# Fitting a nanobody to a bacterial ASCH domain

A surface that mixes hydrophobic side chains, charges of both signs and exposed backbone poses an awkward chemical problem. A binder must cover the oily parts while finding partners for the polar groups it takes out of water. The site on this target, a bacterial ASCH domain-containing protein, was such a surface, and the binder was a nanobody. All structures and binding outcomes described here were computed, and none was measured in an assay.

Target sequence: MKALSIKQPWATLIANGIKTLEVRSWKVNYRGPLVIVSSKQPNRIALEEHGLENAPNGVTIALVDLFNVREGRRQDKKAALVDPTGKYVWEMRMIQKLPAVPVKGRLGFYDLPVGVARKCGLTSGA

Starting nanobody: QVQLVESGGGLVQAGGSLRLSCAASGSVSNILYNGWYRQAPGKERELVAAIRQDSSPRYADSVKGRFTISRDNAKNTVYLQMNSLKPEDTAVYYCNFIVKGRESPGRRLYMYWGKGTPVTVSS

Structure prediction before any mutation:
């Protein structure tokens, strides 16, 4: 199961469907189910601006469908909640919110530890 | 226990069409996500098409306009219509379901993978 670490409040705003584009200066070829994990370090100004000061850090947040990664455009600002011009946008839609399970010190795009996946209710059917 | 069974693969000439099916054996309810993936020899598995419970289908750029994902909820079956096939579409095709469990409290997500169906597109 692939995971992406995202700073709060952006991780929670993706889970709530308010943010549908994640903005990065880099891209991946992966498409499909993706676990959003909140980073340990939030964006504190954005937390206050969105009224999400209590959003959890360093934990699993949601399972999303990553269905496209493309160059960002100025008109993407509403969906991304920032101007992504000159960067990539990762198009996401929430599949299901997940229980908060701690994830140790991981950055960027990675494989979610099997123990974490099990604890947040992601069960292999085999 | 749920098993996914793919069918409809085979050998086809470039420009031809195939329709893949993936049926869940056993009782499933509340399918949240269906995905079709493919893996060519020596390559990583890649997403081809996906459909969520509540939204429009999604496609890899390499198949847009040629492939169509659909599902029949009454039969717990997902389909991949593959038109205008190219040799580079040659791969083993796998289906994936993400299902919300029926247990109390019904919050578990189950991820199922099919065994795969080979597709060969000859020049």
């Amino acid at each position: 199961m692939k995971a992406l670490s995202i700073k709060q409040p952006w991780a929670t705003l993706i889970a709530n469907g308010i943010k549908t584009l994640e903005v990065r200066s880099w891209k991946v070829n992966y498409r499909g189910p993706l676990v959003i994990v909140s980073s340990k370090q939030p964006n504190r100004i954005a937390l206050e601006e969105h009224g999400l000061e209590n959003a959890p850090n360093g934990v699993t947040i949601a399972l999303v469908d990553l269905f496209n990664v493309r160059e960002g455009r100025r008109q993407d600002k509403k969906a991304a909640l920032v101007d992504p011009t000159g960067k990539y946008v990762w198009e996401m839609r929430m599949i299901q919110k997940l229980p908060a399970v701690p994830v140790k010190g991981r950055l960027g795009f990675y494989d979610l530890p099997v123990g974490v996946a099990r604890k947040c209710g992601l069960t292999s059917g085999a | 226990q749920v098993q996914l069974v793919e069918s409809g693969g085979g050998l086809v000439q470039a420009g031809g069409s195939l329709r893949l099916s993936c049926a869940a054996s056993g009782s499933v309810s509340n399918i949240l996500y269906n995905g079709w993936y493919r893996q060519a020899p020596g390559k990583e598995r890649e997403l081809v098409a996906a459909i969520r419970q509540d939204s429009s289908p999604r496609y890899a750029d390499s198949v847009k306009g040629r492939f169509t994902i659909s599902r029949d909820n009454a039969k717990n079956t997902v389909y991949l219509q593959m038109n205008s096939l190219k040799p580079e579409d040659t791969a083993v095709y796998y289906c994936n379901f993400i299902v919300k469990g029926r247990e109390s409290p019904g919050r578990r997500l189950y991820m199922y993978w099919g065994k795969g169906t080979p597709v060969t597109v000859s020049s």

Residues are numbered sequentially along each chain, without an antibody numbering scheme. Of the nanobody's binding loops, CDR1 lay against target P33, D65 and I95, CDR2 met target D65, F67 and R93, and CDR3 ran alongside target G121 to G125. Each mutant was made from, and compared with, the best design so far, called the working design.

## 1. Y33R

Binder Y33, in CDR1, rested against target P33, D65 and I95. Replacing it with arginine left predicted affinity about the same, and the starting design was retained. R33 formed a salt bridge with target D65, while binder R52 lost its own bridge to that residue and binder L32 lost target I95. Exchanging one ion pair for another probably brought little net gain.

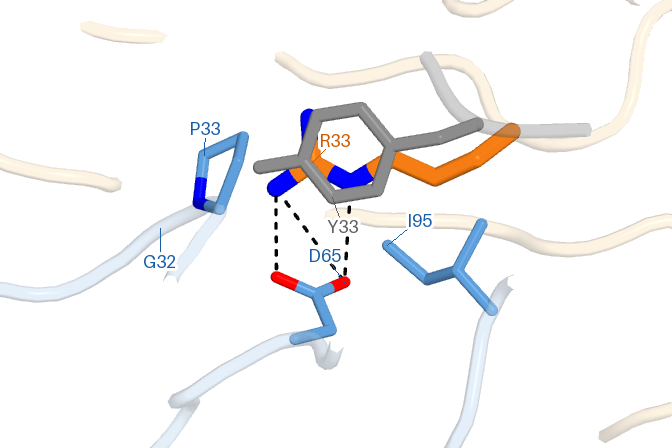
Y33R is shown with target G32, P33, D65 and I95, with the old side chain gray, the new one orange and target residues blue. Throughout, dashed lines are the polar contacts of just the one model drawn; the discussion ignores those that don't recur across predictions.

## 2. L109F

In CDR3, L109 touched target L63, Q96 and L122, and its backbone hydrogen-bonded to that of target G121 and T123. Phenylalanine here was disfavored by the calculation and was not kept. The mutant could not be placed reliably on the target, so crowding by the larger ring is only a possible explanation.

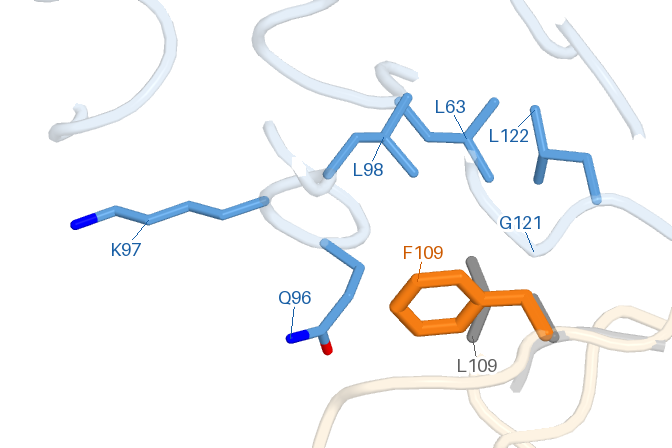
L109F is shown with target L63, Q96, K97, L98, G121 and L122.

## 3. L32Y, K100S and L109N

CDR1 residue L32, which touched target I95, became tyrosine. In CDR3, K100, which grazed target Q96, became serine, and L109, beside target L63, Q96 and L122, became asparagine. The predicted effect was negative, and the mutant was dropped. No dependable complex emerged. A polar amide may suit the largely hydrophobic surroundings of position 109 poorly, but no single replacement could be blamed.

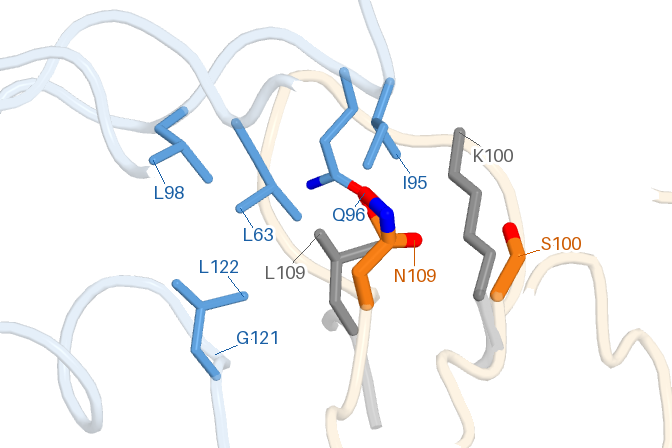
L109N and K100S are shown with target L63, I95, Q96, L98, G121 and L122.

## 4. Y33H, R58Q and R108A

Histidine replaced Y33 over target P33, D65 and I95. Glutamine replaced CDR2 residue R58, which touched target F67 near R93, and alanine replaced CDR3 residue R108, which skimmed target G121 and T123. Together they were expected to reduce affinity and were set aside. The binding geometry was too uncertain to reveal why.

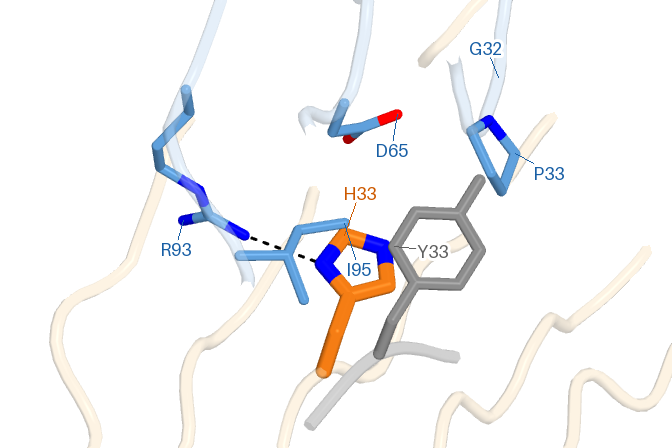
Y33H is shown with target G32, P33, D65, R93 and I95.

## 5. R58S

Binder R58 lay against target F67, with its positive charge close to that of target R93. The calculation favored serine at this position, and the mutant became the working design. S58 still reached target F67. The likely benefit was that a small, neutral side chain relieved the repulsion between the two arginines while preserving contact with the aromatic residue.

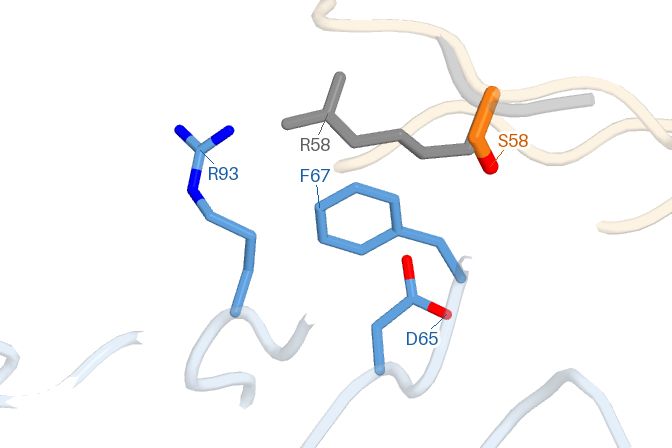
R58S is shown with target D65, F67 and R93.

## 6. L109I

In the working design, L109 touched target Q96 and L122 and made backbone hydrogen bonds to target G121 and T123. Its replacement with isoleucine was expected to enhance affinity and was carried forward. I109 had the same partners, so the contacts did not explain the gain. Isoleucine branches next to the backbone and tends to favor extended conformations, which may have steadied CDR3 along the target strand.

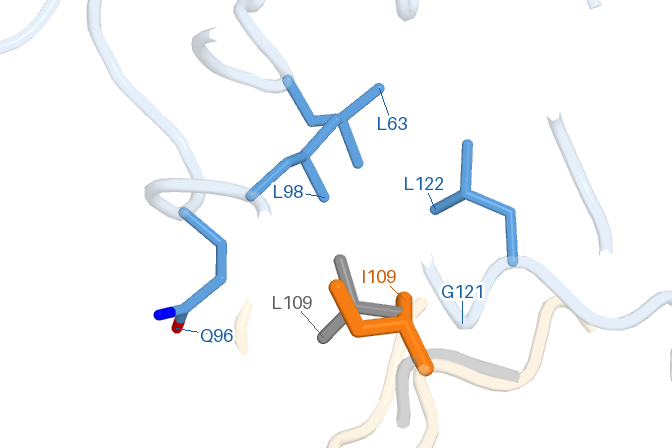
L109I is shown with target L63, Q96, L98, G121 and L122.

## 7. Y33E

Binder Y33 now hydrogen-bonded to target D65 as well as lying against it, P33 and I95. With glutamate in its place, the predicted effect was strongly negative, and tyrosine stayed. E33 still touched target I95 but brought a negative charge close to target D65, and the salt bridge from binder R52 disappeared. Repulsion between the carboxylates, together with loss of the ring's surface, probably accounted for the penalty.

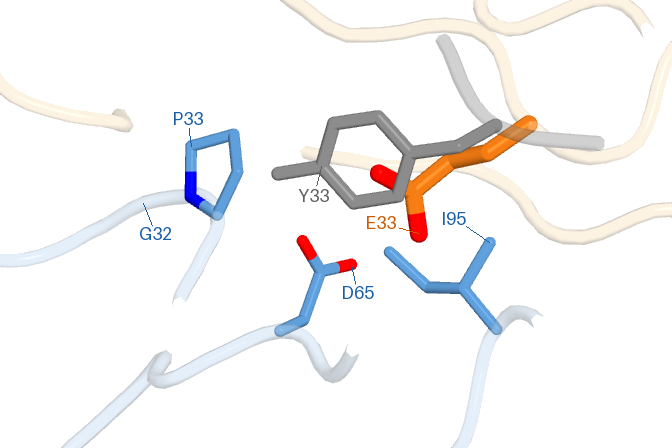
Y33E is shown with target G32, P33, D65 and I95.

## 8. L32F

Binder L32, by now in contact with target I95 and Q96, was changed to phenylalanine. The calculation strongly disfavored this mutant, and it was discarded. With no trustworthy arrangement of the two proteins, the cause remained open. Both side chains are hydrophobic, so the size or shape of the ring may have been the difficulty.

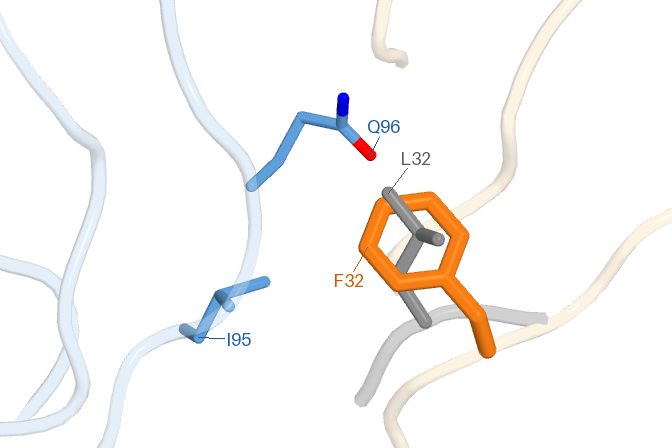
L32F is shown with target I95 and Q96.

## 9. K100Y, I109S and Y110M

These replacements all lay in CDR3, where K100 brushed target Q96, I109 sat against target Q96 and L122, and Y110 touched target T123. The combination was expected to reduce affinity greatly and was not adopted. The calculation gave no reliable binding mode. Serine would remove much of the hydrophobic surface at position 109, although the other replacements could also have contributed.

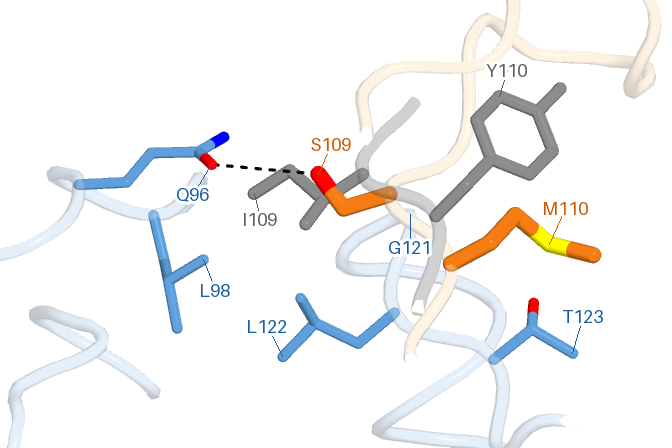
I109S and Y110M are shown with target Q96, L98, G121, L122 and T123.

## 10. R52K

In CDR2, R52 formed a salt bridge with target D65 and touched target F67 and the like-charged R93. Lysine was heavily disfavored by the calculation, so arginine remained. K52 stayed beside target R93 but lost both D65 and F67. It probably paid the cost of a positive charge near another without the compensating ion pair. Lysine is shorter than arginine and lacks its broad hydrogen-bonding head, so keeping the charge need not keep the interaction.

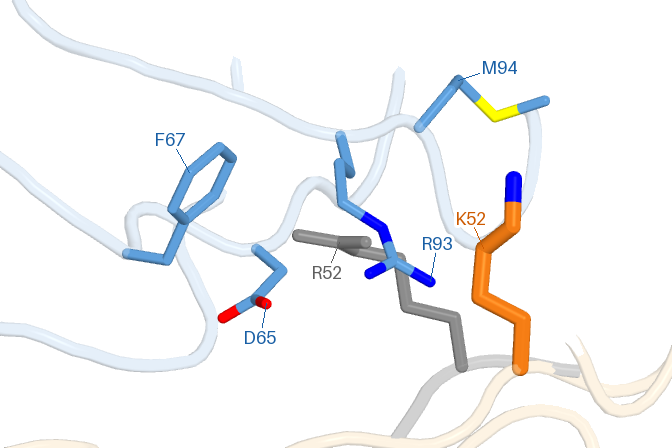
R52K is shown with target D65, F67, R93 and M94.

## 11. I98V

CDR3 residue I98, nestled against target P33 and L63, was shortened to valine. This had a negative predicted effect, leaving the working design unchanged. V98 made only marginal contact with target L63 and no longer reached P33. Losing a single carbon apparently left this hydrophobic patch incompletely covered.

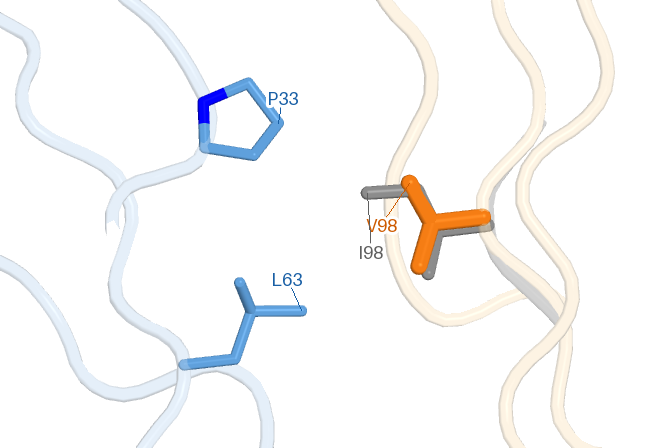
I98V is shown with target P33 and L63.

## 12. P57T, Y110T and M111L

P57, in CDR2, had no consistent partner on the target. In CDR3, Y110 touched target T123, while M111 touched target M1 and paired with the backbone of target T123 and G125. Changing them to threonine, threonine and leucine was expected to enhance affinity, and all three entered the working design.

T57 also lacked a regular contact, T110 met target S124, and L111 added target P33 while keeping the methionine's interactions. Framework residues Y37 and L47 gained target G32 and F67, respectively, while binder Y33 lost P33. Leucine's fit or threonine's preference for strands may have helped, but the gain belonged to the combination.

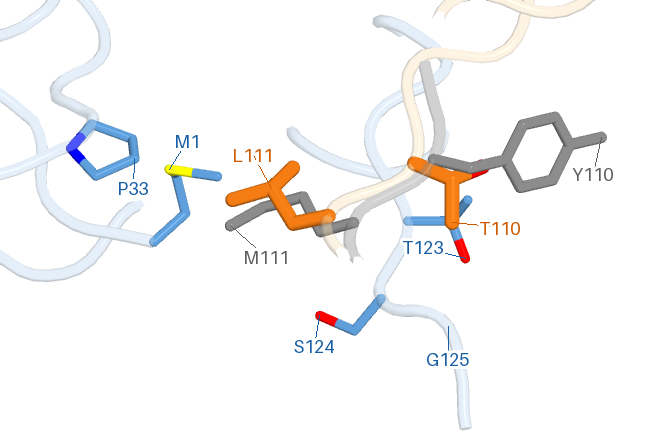
M111L and Y110T are shown with target M1, P33, T123, S124 and G125.

## 13. I98V

Valine was tried in the updated working design, where I98 still contacted target P33 and L63. The predicted effect was large and negative, and isoleucine was retained. V98 only grazed target P33, L63 and I95, and binder K100 lost its contact with target Q96. A hydrogen bond gained between binder Y33 and target D65 seemingly could not make up for the looser packing.

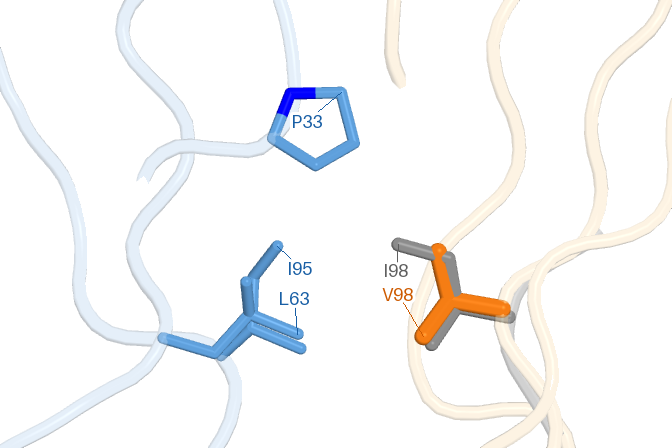
I98V is shown with target P33, L63 and I95.

## 14. S55G, I98V and E103L

Neither S55 in CDR2 nor E103 in CDR3 made lasting contact with the target. They became glycine and leucine, while I98, against target P33 and L63, became valine. This mutant was strongly disfavored by the calculation and went no further. G55 and L103 found no stable partners, and V98 scarcely reached target L63 and I95. Given its effect alone, valine was the likeliest cause.

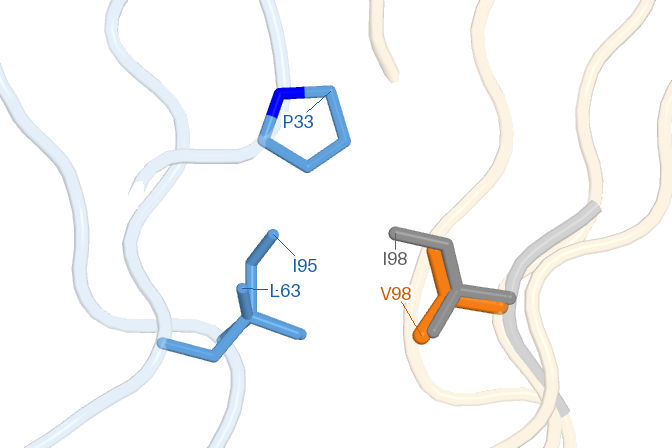
I98V is shown with target P33, L63 and I95.

## 15. S58W

Binder S58, which touched target F67, was enlarged to tryptophan. The replacement was expected to reduce affinity, so serine stayed. W58 also touched F67, and polar contacts appeared elsewhere, including a salt bridge from binder D54 and a hydrogen bond from binder S56, both to target R93. These gains did not explain the outcome, though accommodating the bulky ring may have carried a cost.

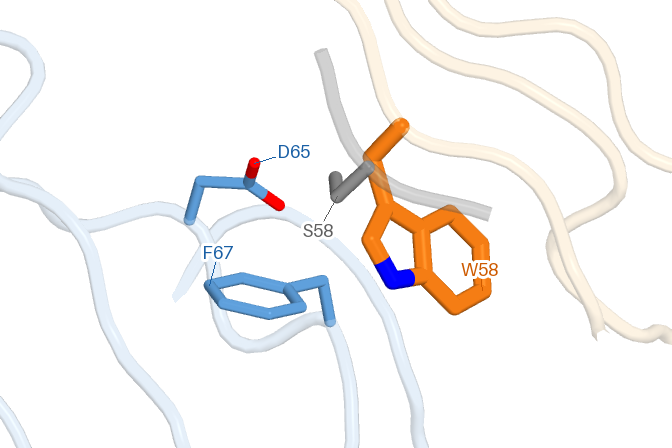
S58W is shown with target D65 and F67.

## 16. Y33R, R52L and G106R

Binder Y33 lay against target D65 and I95, R52 bridged to target D65 beside R93, and G106 in CDR3 had no persistent contact. Arginine at positions 33 and 106, with leucine at 52, was roughly neutral in the calculation and was not adopted. R33 took over the salt bridge to target D65 and touched P33, L52 touched target R93, and R106 stayed unengaged. Moving the charge to CDR1 may have balanced gains against losses, which included binder I98's contact with target L63.

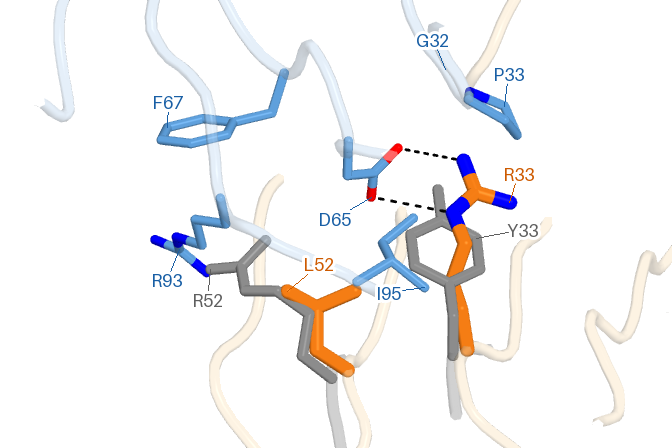
R52L and Y33R are shown with target G32, P33, D65, F67, R93 and I95.

## 17. R52L

Here leucine alone replaced R52, the salt-bridge partner of target D65 and neighbor of target R93. Predicted affinity was essentially unchanged, and the working design kept arginine. L52 touched both target residues without an ion pair, while binder S56 and the backbone of T57 gained hydrogen bonds to target R93. Unlike lysine, leucine removed the repulsion along with the attraction, which may explain why it was tolerated.

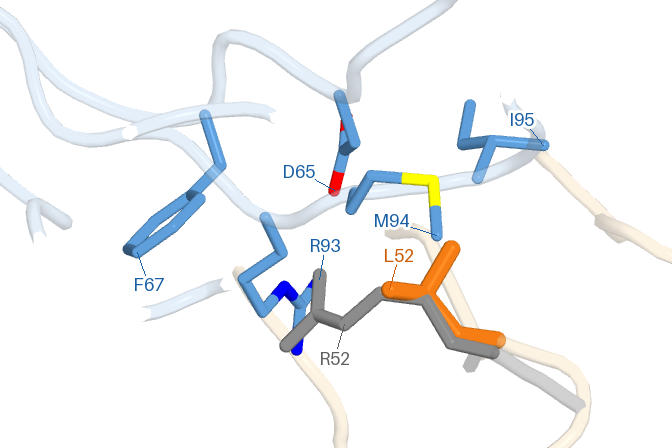
R52L is shown with target D65, F67, R93, M94 and I95.

## 18. R108N

Binder R108, which leaned on target T123, became asparagine. The calculation showed no clear preference, so arginine was kept. N108 made only glancing contact with target G121, suggesting that the arginine's contact with T123 contributed little.

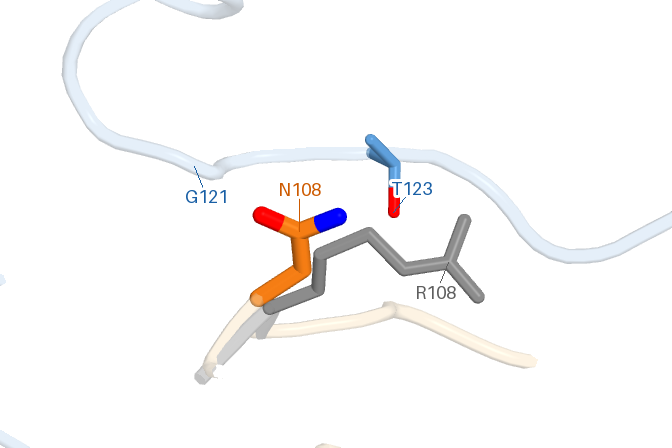
R108N is shown with target G121 and T123.

## The final design and what the target asks of a binder

The best design was mutant 12, which carried P57T, R58S, L109I, Y110T and M111L. The calculation strongly favored it over the starting nanobody, although its interface was predicted with only moderate confidence.

Final nanobody: QVQLVESGGGLVQAGGSLRLSCAASGSVSNILYNGWYRQAPGKERELVAAIRQDSSTSYADSVKGRFTISRDNAKNTVYLQMNSLKPEDTAVYYCNFIVKGRESPGRRITLYWGKGTPVTVSS

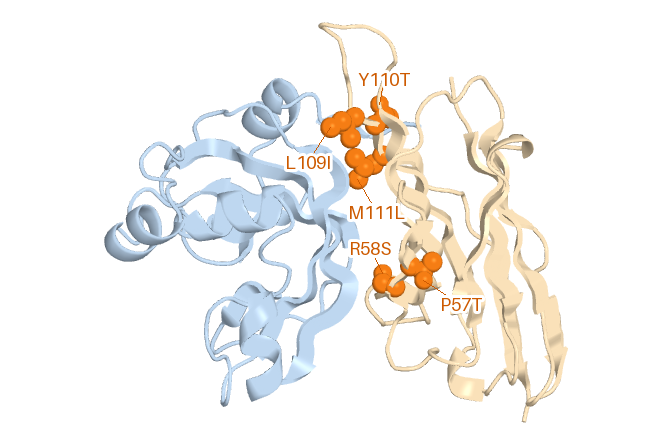
The final complex is shown with the target pale blue, the binder pale orange and the side chains that differ from the start as orange spheres.

The predictions favored a CDR3 that paired its backbone with target G121, T123 and G125 and covered nearby hydrophobic residues with aliphatic side chains. Binder I98 against target P33 and L63 was the clearest case, since even valine was disfavored. Isoleucine was preferred at position 109, beside target Q96 and L122. Binder T110 and L111, the latter against target M1 and P33, were supported only as a group with T57.

In CDR1, the predictions favored leucine at position 32 against target I95 and Q96, and accepted tyrosine or arginine at 33 beside target D65. In CDR2, they favored small, neutral serine at 58 against target F67. Position 52 accepted either an arginine that reached target D65 or an uncharged leucine, so that salt bridge appeared dispensable.

The choices to avoid, by these predictions, were bulky aromatic rings at binder positions 32, 58 and 109, a shorter side chain at 98, and uncompensated like charges, such as glutamate at 33 near target D65 or lysine at 52 near target R93.